# Shaping a minibinder against HypA, mutation by mutation

A phenylalanine projects from a helix of our target, and the binder gathers around its ring. The target is the bacterial hydrogenase maturation factor HypA, and the binder is a 73-residue miniprotein. Nothing here is tested at the bench: the structures and all effects on binding are computed predictions.

The target sequence: MSIAQSLLDIIKEEMHKHNAKVLKSVRLDIGQLSAIVPESLSFCFEVMTSGTELEGAELIMKIIPLKGACKECSREFEIKEYAFECPHCSSPNIDTIAGRELSIVEMEVD

The starting binder: GLIIPRNANGKEGASREFTEEQQMADLLSVFYKVIEKLGIDPKKFSAEEIRKNMSNKEMFALAKRLRKALKAQ

Modelled complex:
Amino acid sequence: MSIAQSLLDIIKEEMHKHNAKVLKSVRLDIGQLSAIVPESLSFCFEVMTSGTELEGAELIMKIIPLKGACKECSREFEIKEYAFECPHCSSPNIDTIAGRELSIVEMEVD
Amino acid sequence: GLIIPRNANGKEGASREFTEEQQMADLLSVFYKVIEKLGIDPKKFSAEEIRKNMSNKEMFALAKRLRKALKAQ
Repeated sequence: MSIAQSLLDIIKEEMHKHNAKVLKSVRLDIGQLSAIVPESLSFCFEVMTSGTELEGAELIMKIIPLKGACKECSREFEIKEYAFECPHCSSPNIDTIAGRELSIVEMEVD
Repeated sequence: GLIIPRNANGKEGASREFTEEQQMADLLSVFYKVIEKLGIDPKKFSAEEIRKNMSNKEMFALAKRLRKALKAQ
């Protein structure tokens, strides 16, 4: 299963649900821990939309830092250098709460 | 018009975790599209062999070069 094809499927479904005819832009949040290289994704998206009704749509990408929550003290913090340890209480019991997924956060359409 | 995708529970339905293998799948899809437009037989290149022998970075560089060559025609 392809990343860009998965995005296109969701985009087309959302456009259909809203009777949108033109896609102007798509805003993506890309998790720091995702396997996604933004330049590669942007390139693949452009190639896959070339010659289609989605051609010319702008892909706007933002990297979301890896963020954790300590299970012991409940404090949230950015996980730096992949150090899965609470900076406040030294606990290794950390939940990742952001920075792992790719998200379509909004679409501009006509 | 602005669309903010949401699933049935009000949570973002467009969020996914992806892997390096899925990124390679994108690059392979693009590679095969481009070589077919260049008139190159896609059966000359095994996707399995490419996955074994090429990194995502190498494949991206190759796909970019081929796309550029296609546009120059």

That ring is HypA's Phe43. The binder's first and third helices lie against it, while its two strands pair with a target strand near the C-terminus. We build each candidate on the best design so far, the incumbent, and compare the two.

## Leucine in place of Gln23, isoleucine in place of Val30

Both mutations sit in the binder's first helix. Gln23 rests on HypA's Val37, and Val30 nestles among the target's Phe43, Cys44, Val47 and Met48.

Predicted affinity is much lower, and no reliable complex emerges. Isoleucine may crowd a snug site, or glutamine's polar tip may be missed. We keep the starting design.

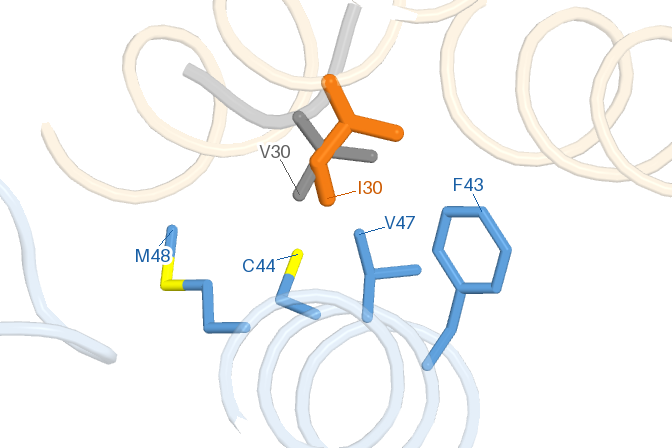
Isoleucine (orange) in place of binder Val30 (gray), with target Phe43, Cys44, Val47 and Met48 in blue. Here and below, any dashes link polar atoms that lie close in one sampled model; a bond that most other predictions lack is treated as absent in the text.

## Glycine in place of Leu2, glutamate in place of Asp26

Leu2, in the binder's first strand, leans on target Glu106. Asp26, in its first helix, touches HypA's Cys44 and hydrogen-bonds to its Ser2 and the backbone of its Ile3 and Ala4.

The calculation strongly disfavors this candidate, leaving its placement uncertain. Glycine could loosen the strand, and glutamate could be too long where aspartate seems to cap a target helix.

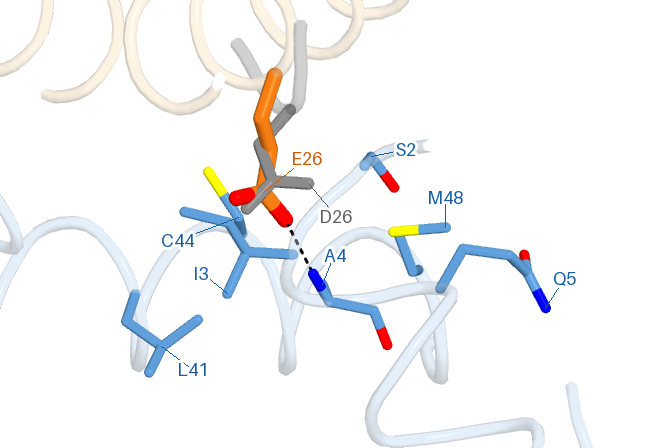
Glutamate in place of binder Asp26, with target Ser2, Ile3, Ala4 and Cys44.

## Tyrosine in place of Phe18, methionine in place of Val30

From a binder loop, Phe18 reaches HypA's Ile3, Ser6, Ile36 and Leu102. Binder Val30 occupies the patch beside target Phe43.

This pair is predicted to bind far worse, with no dependable structure to inspect. Burying a hydroxyl among mostly greasy neighbors may be costly, but so may methionine's length.

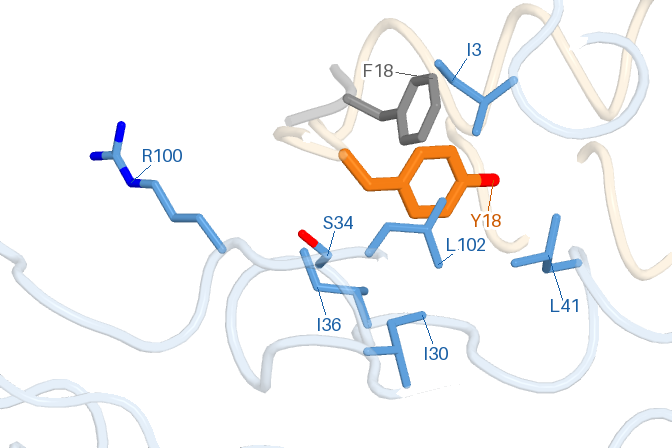
Tyrosine in place of binder Phe18, with target Ile3, Ile36 and Leu102.

## Phenylalanine in place of both Gly1 and Glu20

The binder's Gly1 makes a backbone hydrogen bond with target Val109, while Glu20, in the binder's first helix, touches target Ala35.

The candidate underperforms badly in silico. The model cannot settle on a bound arrangement, so contacts offer no explanation.

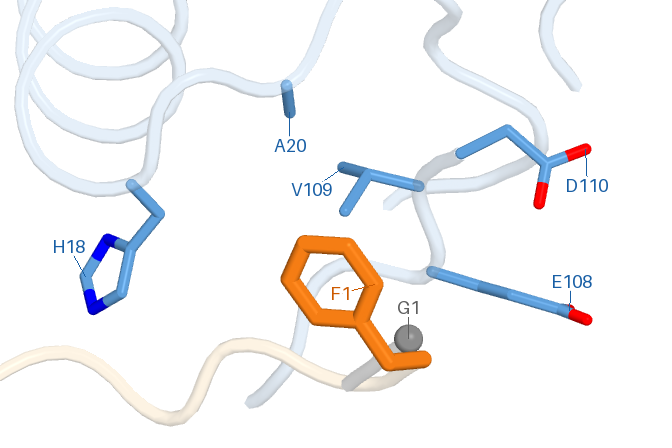
Phenylalanine in place of binder Gly1, with target His18, Glu108 and Val109.

## Isoleucine in place of Glu20, serine in place of Asp26

Here we vary the binder's contact with target Ala35 together with its hydrogen bonds to the start of HypA's first helix.

Predicted affinity falls steeply, and the binding geometry is unresolved. Serine, short and neutral, plausibly makes a poor substitute for a carboxylate, though isoleucine may contribute.

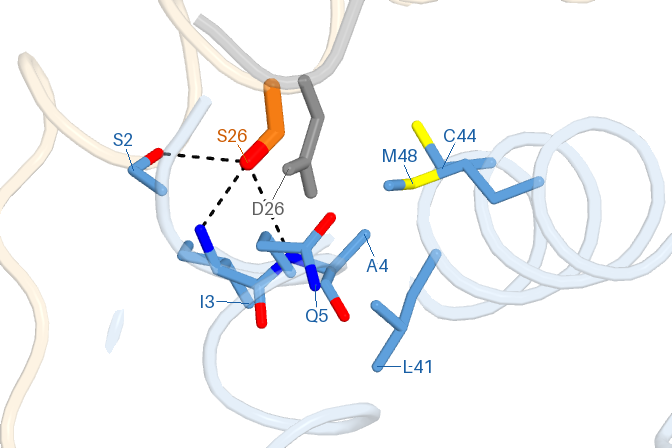
Serine in place of binder Asp26, with target Ser2, Ile3 and Ala4.

## Leucine in place of Gly1, methionine in place of Ala63

Binder Gly1 pairs with target Val109, and Ala63, in the binder's third helix, sits against target Phe43.

This candidate is predicted to bind worse, and the starting design remains the incumbent. Without a trustworthy complex, we can only suspect that methionine crowds the ring or that leucine disturbs the strand's end.

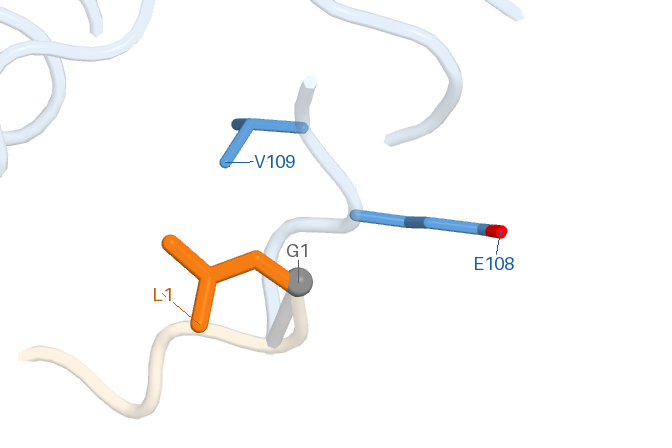
Leucine in place of binder Gly1, with target Glu108 and Val109.

## Aspartate in place of Gln22

Gln22, early in the binder's first helix, lies against HypA's Ile3.

Predicted affinity is much higher, and this candidate becomes the incumbent. Asp22 keeps that contact and adds a hydrogen bond to the backbone of target Met1, although binder Ser15 loses its bond to target Ser103. This lone mutation earns the credit, probably because a carboxylate suits the backbone donors and positive charge of a free N-terminus.

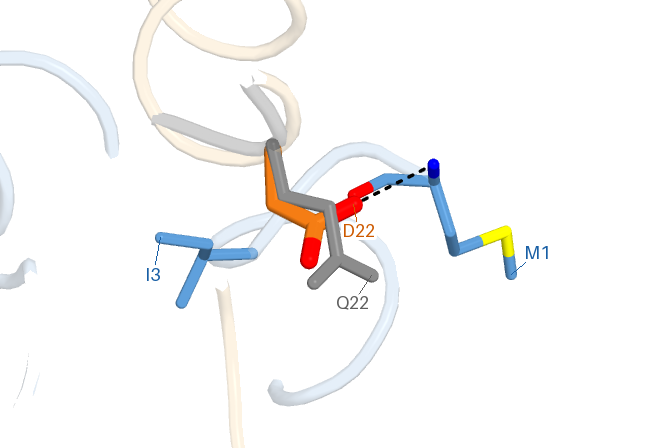
Aspartate in place of binder Gln22, with target Met1 and Ile3.

## Leucine in place of Phe60

With Asp22 carried forward, we turn to the binder's third helix, where Phe60 covers HypA's Glu39, Ser40 and Phe43.

The calculation rates the two about equally, so the incumbent stays. Leucine reaches the same residues, while binder Gln23 gains packing against target Ser40, and binder Lys64 against target Glu39. Aromaticity seems dispensable here.

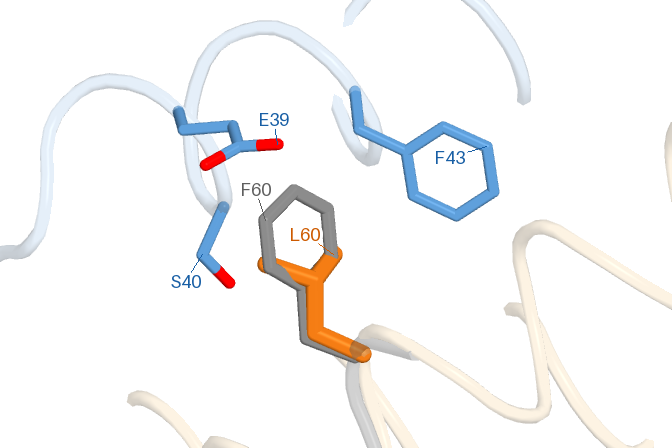
Leucine in place of binder Phe60, with target Glu39, Ser40 and Phe43.

## Tyrosine in place of Gln23

We return to the glutamine in the binder's first helix that rests on target Val37.

Tyrosine is heavily disfavored by the calculation, and no convincing complex forms. Its rigid ring may not fit. The earlier candidate with leucine here also fares poorly, consistent with a position unsuited to greasier side chains.

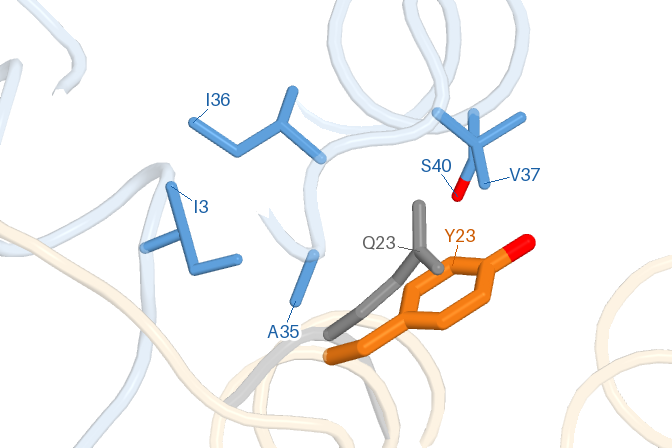
Tyrosine in place of binder Gln23, with target Ala35, Ile36, Val37 and Ser40.

## Valine in place of Leu2, glutamate in place of Asp26

Binder Leu2 touches target Glu106, and binder Asp26 hydrogen-bonds to HypA's Ser2, Ile3 and Ala4.

The result is far lower predicted affinity. Valine preserves its contact, and glutamate keeps the backbone bonds but loses the one to Ser2. Binder Asp22 also lets go of target Met1 and Ile3. The longer acid may displace this region, at a cost unmet by new links from binder Arg67 and Lys71 to target Ser50 and Glu46, respectively.

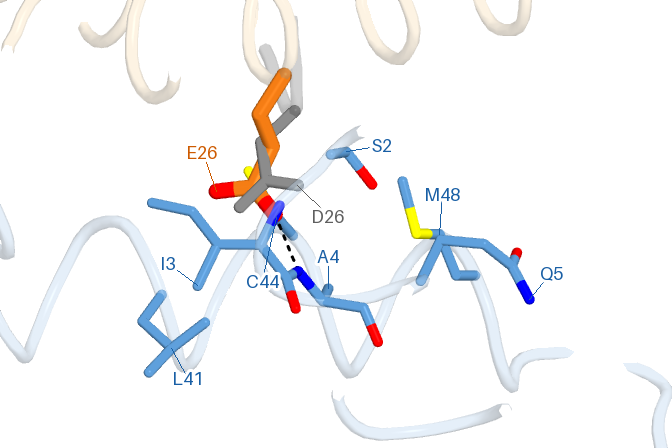
Glutamate in place of binder Asp26, with target Ser2, Ile3, Ala4 and Cys44.

## Glutamate in place of Asp26, phenylalanine in place of Arg67

The same mutation of the capping aspartate now accompanies one in the binder's third helix. There, Arg67 lies over HypA's Phe43 and Val47 and forms a salt bridge with its Glu46.

In silico, the pair underperforms by a wide margin. Phenylalanine touches those residues and target Ser50 but cannot form the bridge, and binder Ser15 parts from target Glu101. Glutamate retains the hydrogen bonds this time, so a broken bond to Ser2 cannot explain every glutamate result. Its extra length, the missing bridge, or both may matter.

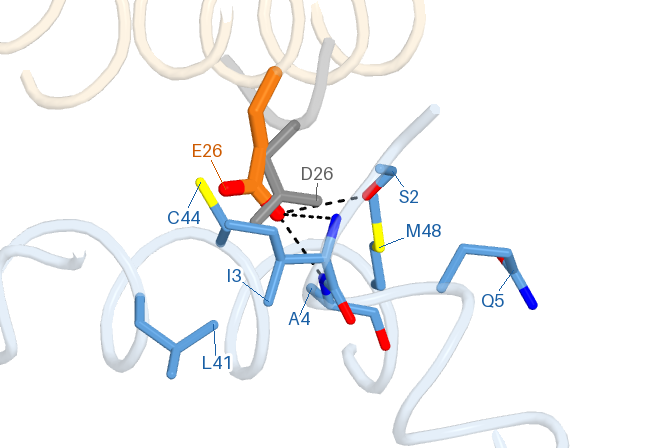
Glutamate in place of binder Asp26, shown with target Ser2, Ile3, Ala4 and Cys44.

## Leucine in place of Phe18, asparagine in place of Asp26

Both binder residues touch HypA's Ile3, Phe18 as part of a hydrophobic cluster and Asp26 as the helix cap.

This candidate is predicted to bind much worse and has no credible docked structure. Leucine may underfill the cluster, while asparagine lacks the negative charge that suits the start of a helix.

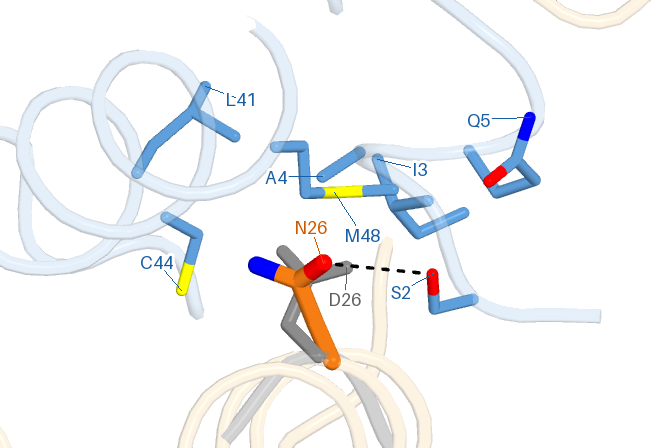
Asparagine in place of binder Asp26, with target Ser2, Ile3 and Ala4.

## Glutamate in place of Ala25, leucine in place of Val34

In the binder's first helix, Ala25 only grazes target Met1 and Ser2, and Val34 hardly reaches target Val47.

The candidate outperforms the incumbent in silico, and both mutations carry forward. Glu25 lies against Met1 and Ser2 and hydrogen-bonds to their backbone, while Leu34 settles onto Val47. Binder Val30 gives up target Phe43, and binder Arg67 gives up target Val47. The gain could come from the N-terminal bonds, the longer hydrophobic reach, or both.

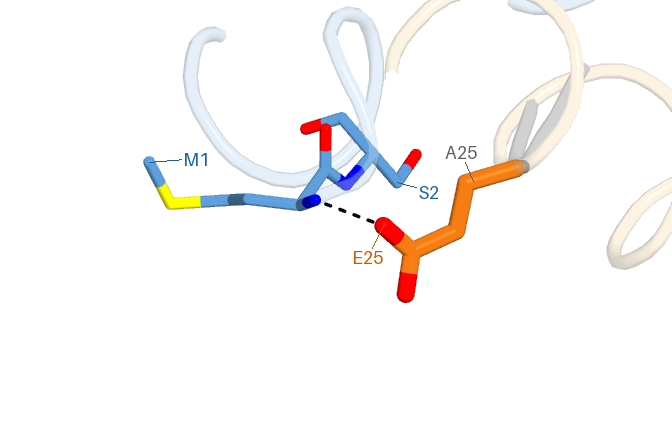
Glutamate in place of binder Ala25, with target Met1 and Ser2.

## Glutamine in place of Gly13, glycine in place of Leu27

Gly13, in a binder loop, just brushes target Ile104. Leu27, in the binder's first helix, presses on target Cys44.

Predicted affinity is lower. Neither new residue holds a consistent target contact, and binder Ala14 and Ser15 lose hydrogen bonds to HypA's strand, despite added packing elsewhere. Glycine probably weakens the helix as well as removing a contact, and glutamine may reshape the loop.

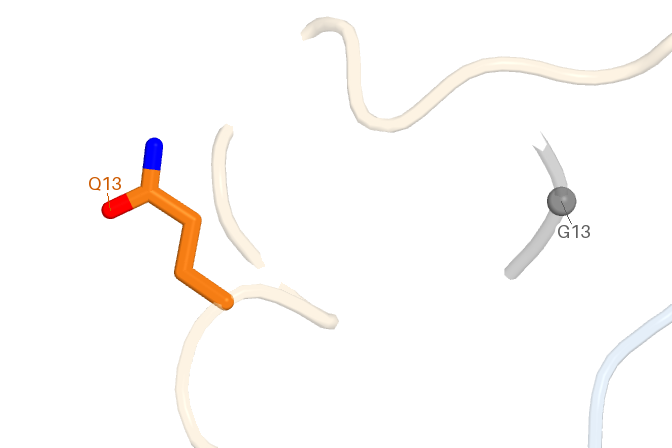
Glutamine in place of binder Gly13, with the old binder overlaid on the new pose and no target residue near enough to draw.

## Tryptophan in place of Gly1, aspartate in place of Glu17

Binder Gly1 bonds to the backbone of target Val109. Glu17, in a binder loop, touches HypA's Arg100 and its like-charged Glu101.

The calculation disfavors the combination. Tryptophan keeps the backbone bond and spreads over target Ala20, Val109 and Asp110, but aspartate scarcely reaches Arg100. Binder Ile3 loses target Glu14, and binder Ala14 loses target Ile10 and Ile104. Extra packing at the tip apparently fails to offset a looser fit along the strands.

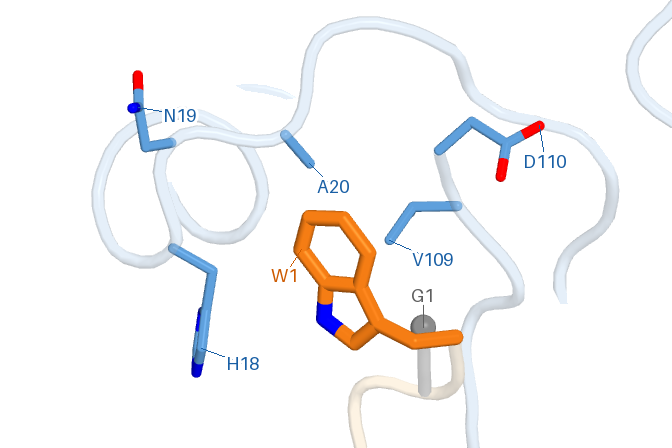
Tryptophan in place of binder Gly1, with target Ala20, Val109 and Asp110.

## Tryptophan in place of Val30, isoleucine in place of Ala63

In the incumbent, Val30 meets HypA's Cys44, Val47 and Met48, and binder Ala63 meets target Phe43.

Binding is predicted to be far worse. Tryptophan lands instead on target Glu39, Ser40 and Phe43, and isoleucine finds no lasting partner. Binder Glu17 gains a salt bridge to target Arg100, but binder Asp22 loses its bond to target Met1. The added bulk seems to shift the binder out of position.

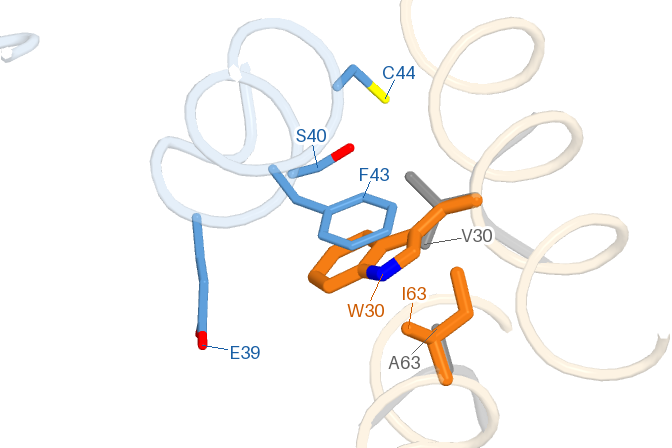
Tryptophan in place of binder Val30 and isoleucine in place of Ala63, with the old binder overlaid on the new pose beside target Glu39, Ser40, Phe43 and Cys44.

## What HypA asks of a binder

The best design in the series has aspartate in place of Gln22, glutamate in place of Ala25 and leucine in place of Val34. It is predicted to bind far better than the start, with a confidently modelled interface.

Its sequence: GLIIPRNANGKEGASREFTEEDQMEDLLSVFYKLIEKLGIDPKKFSAEEIRKNMSNKEMFALAKRLRKALKAQ

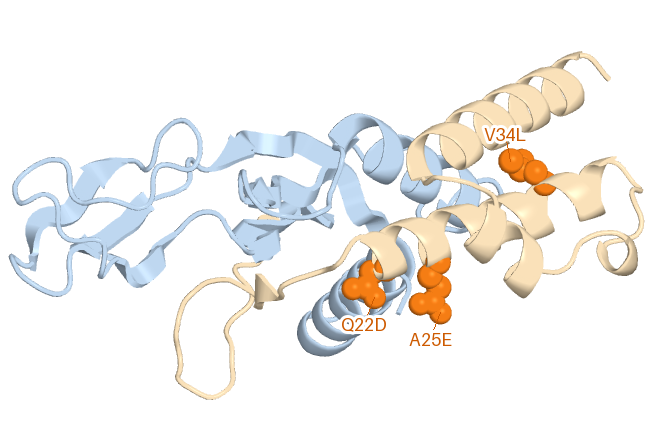
The whole final complex, with HypA pale blue, the binder pale orange and side chains that differ from the start as orange spheres.

The predictions favor acidic side chains around HypA's N-terminus: the binder's Asp22, Glu25 and Asp26. Asp22 has the cleanest evidence. Every candidate replacing Asp26 fares much worse, although each carries a second mutation.

Along the target helix bearing Phe43, they favor modest hydrophobic residues at binder Leu27, Val30, Leu34 and Ala63, with phenylalanine or leucine at position 60. Binder Lys64 and Arg67 flank this patch with salt bridges to target Glu39 and Glu46. Elsewhere, binder Phe18 fills the cluster around target Ile36 and Leu102, and the binder's Gly1, Ile3, Ala14 and Arg16 pair backbone to backbone with HypA's strand.

With the caution that most mutations come in pairs, the predictions argue against extra bulk at binder positions 1, 23, 30 and 63, glycine at 2 or 27, and replacing Phe18 or Arg67. They favor a binder that keeps its strands paired, packs without crowding and offers carboxylates to the start of HypA's chain.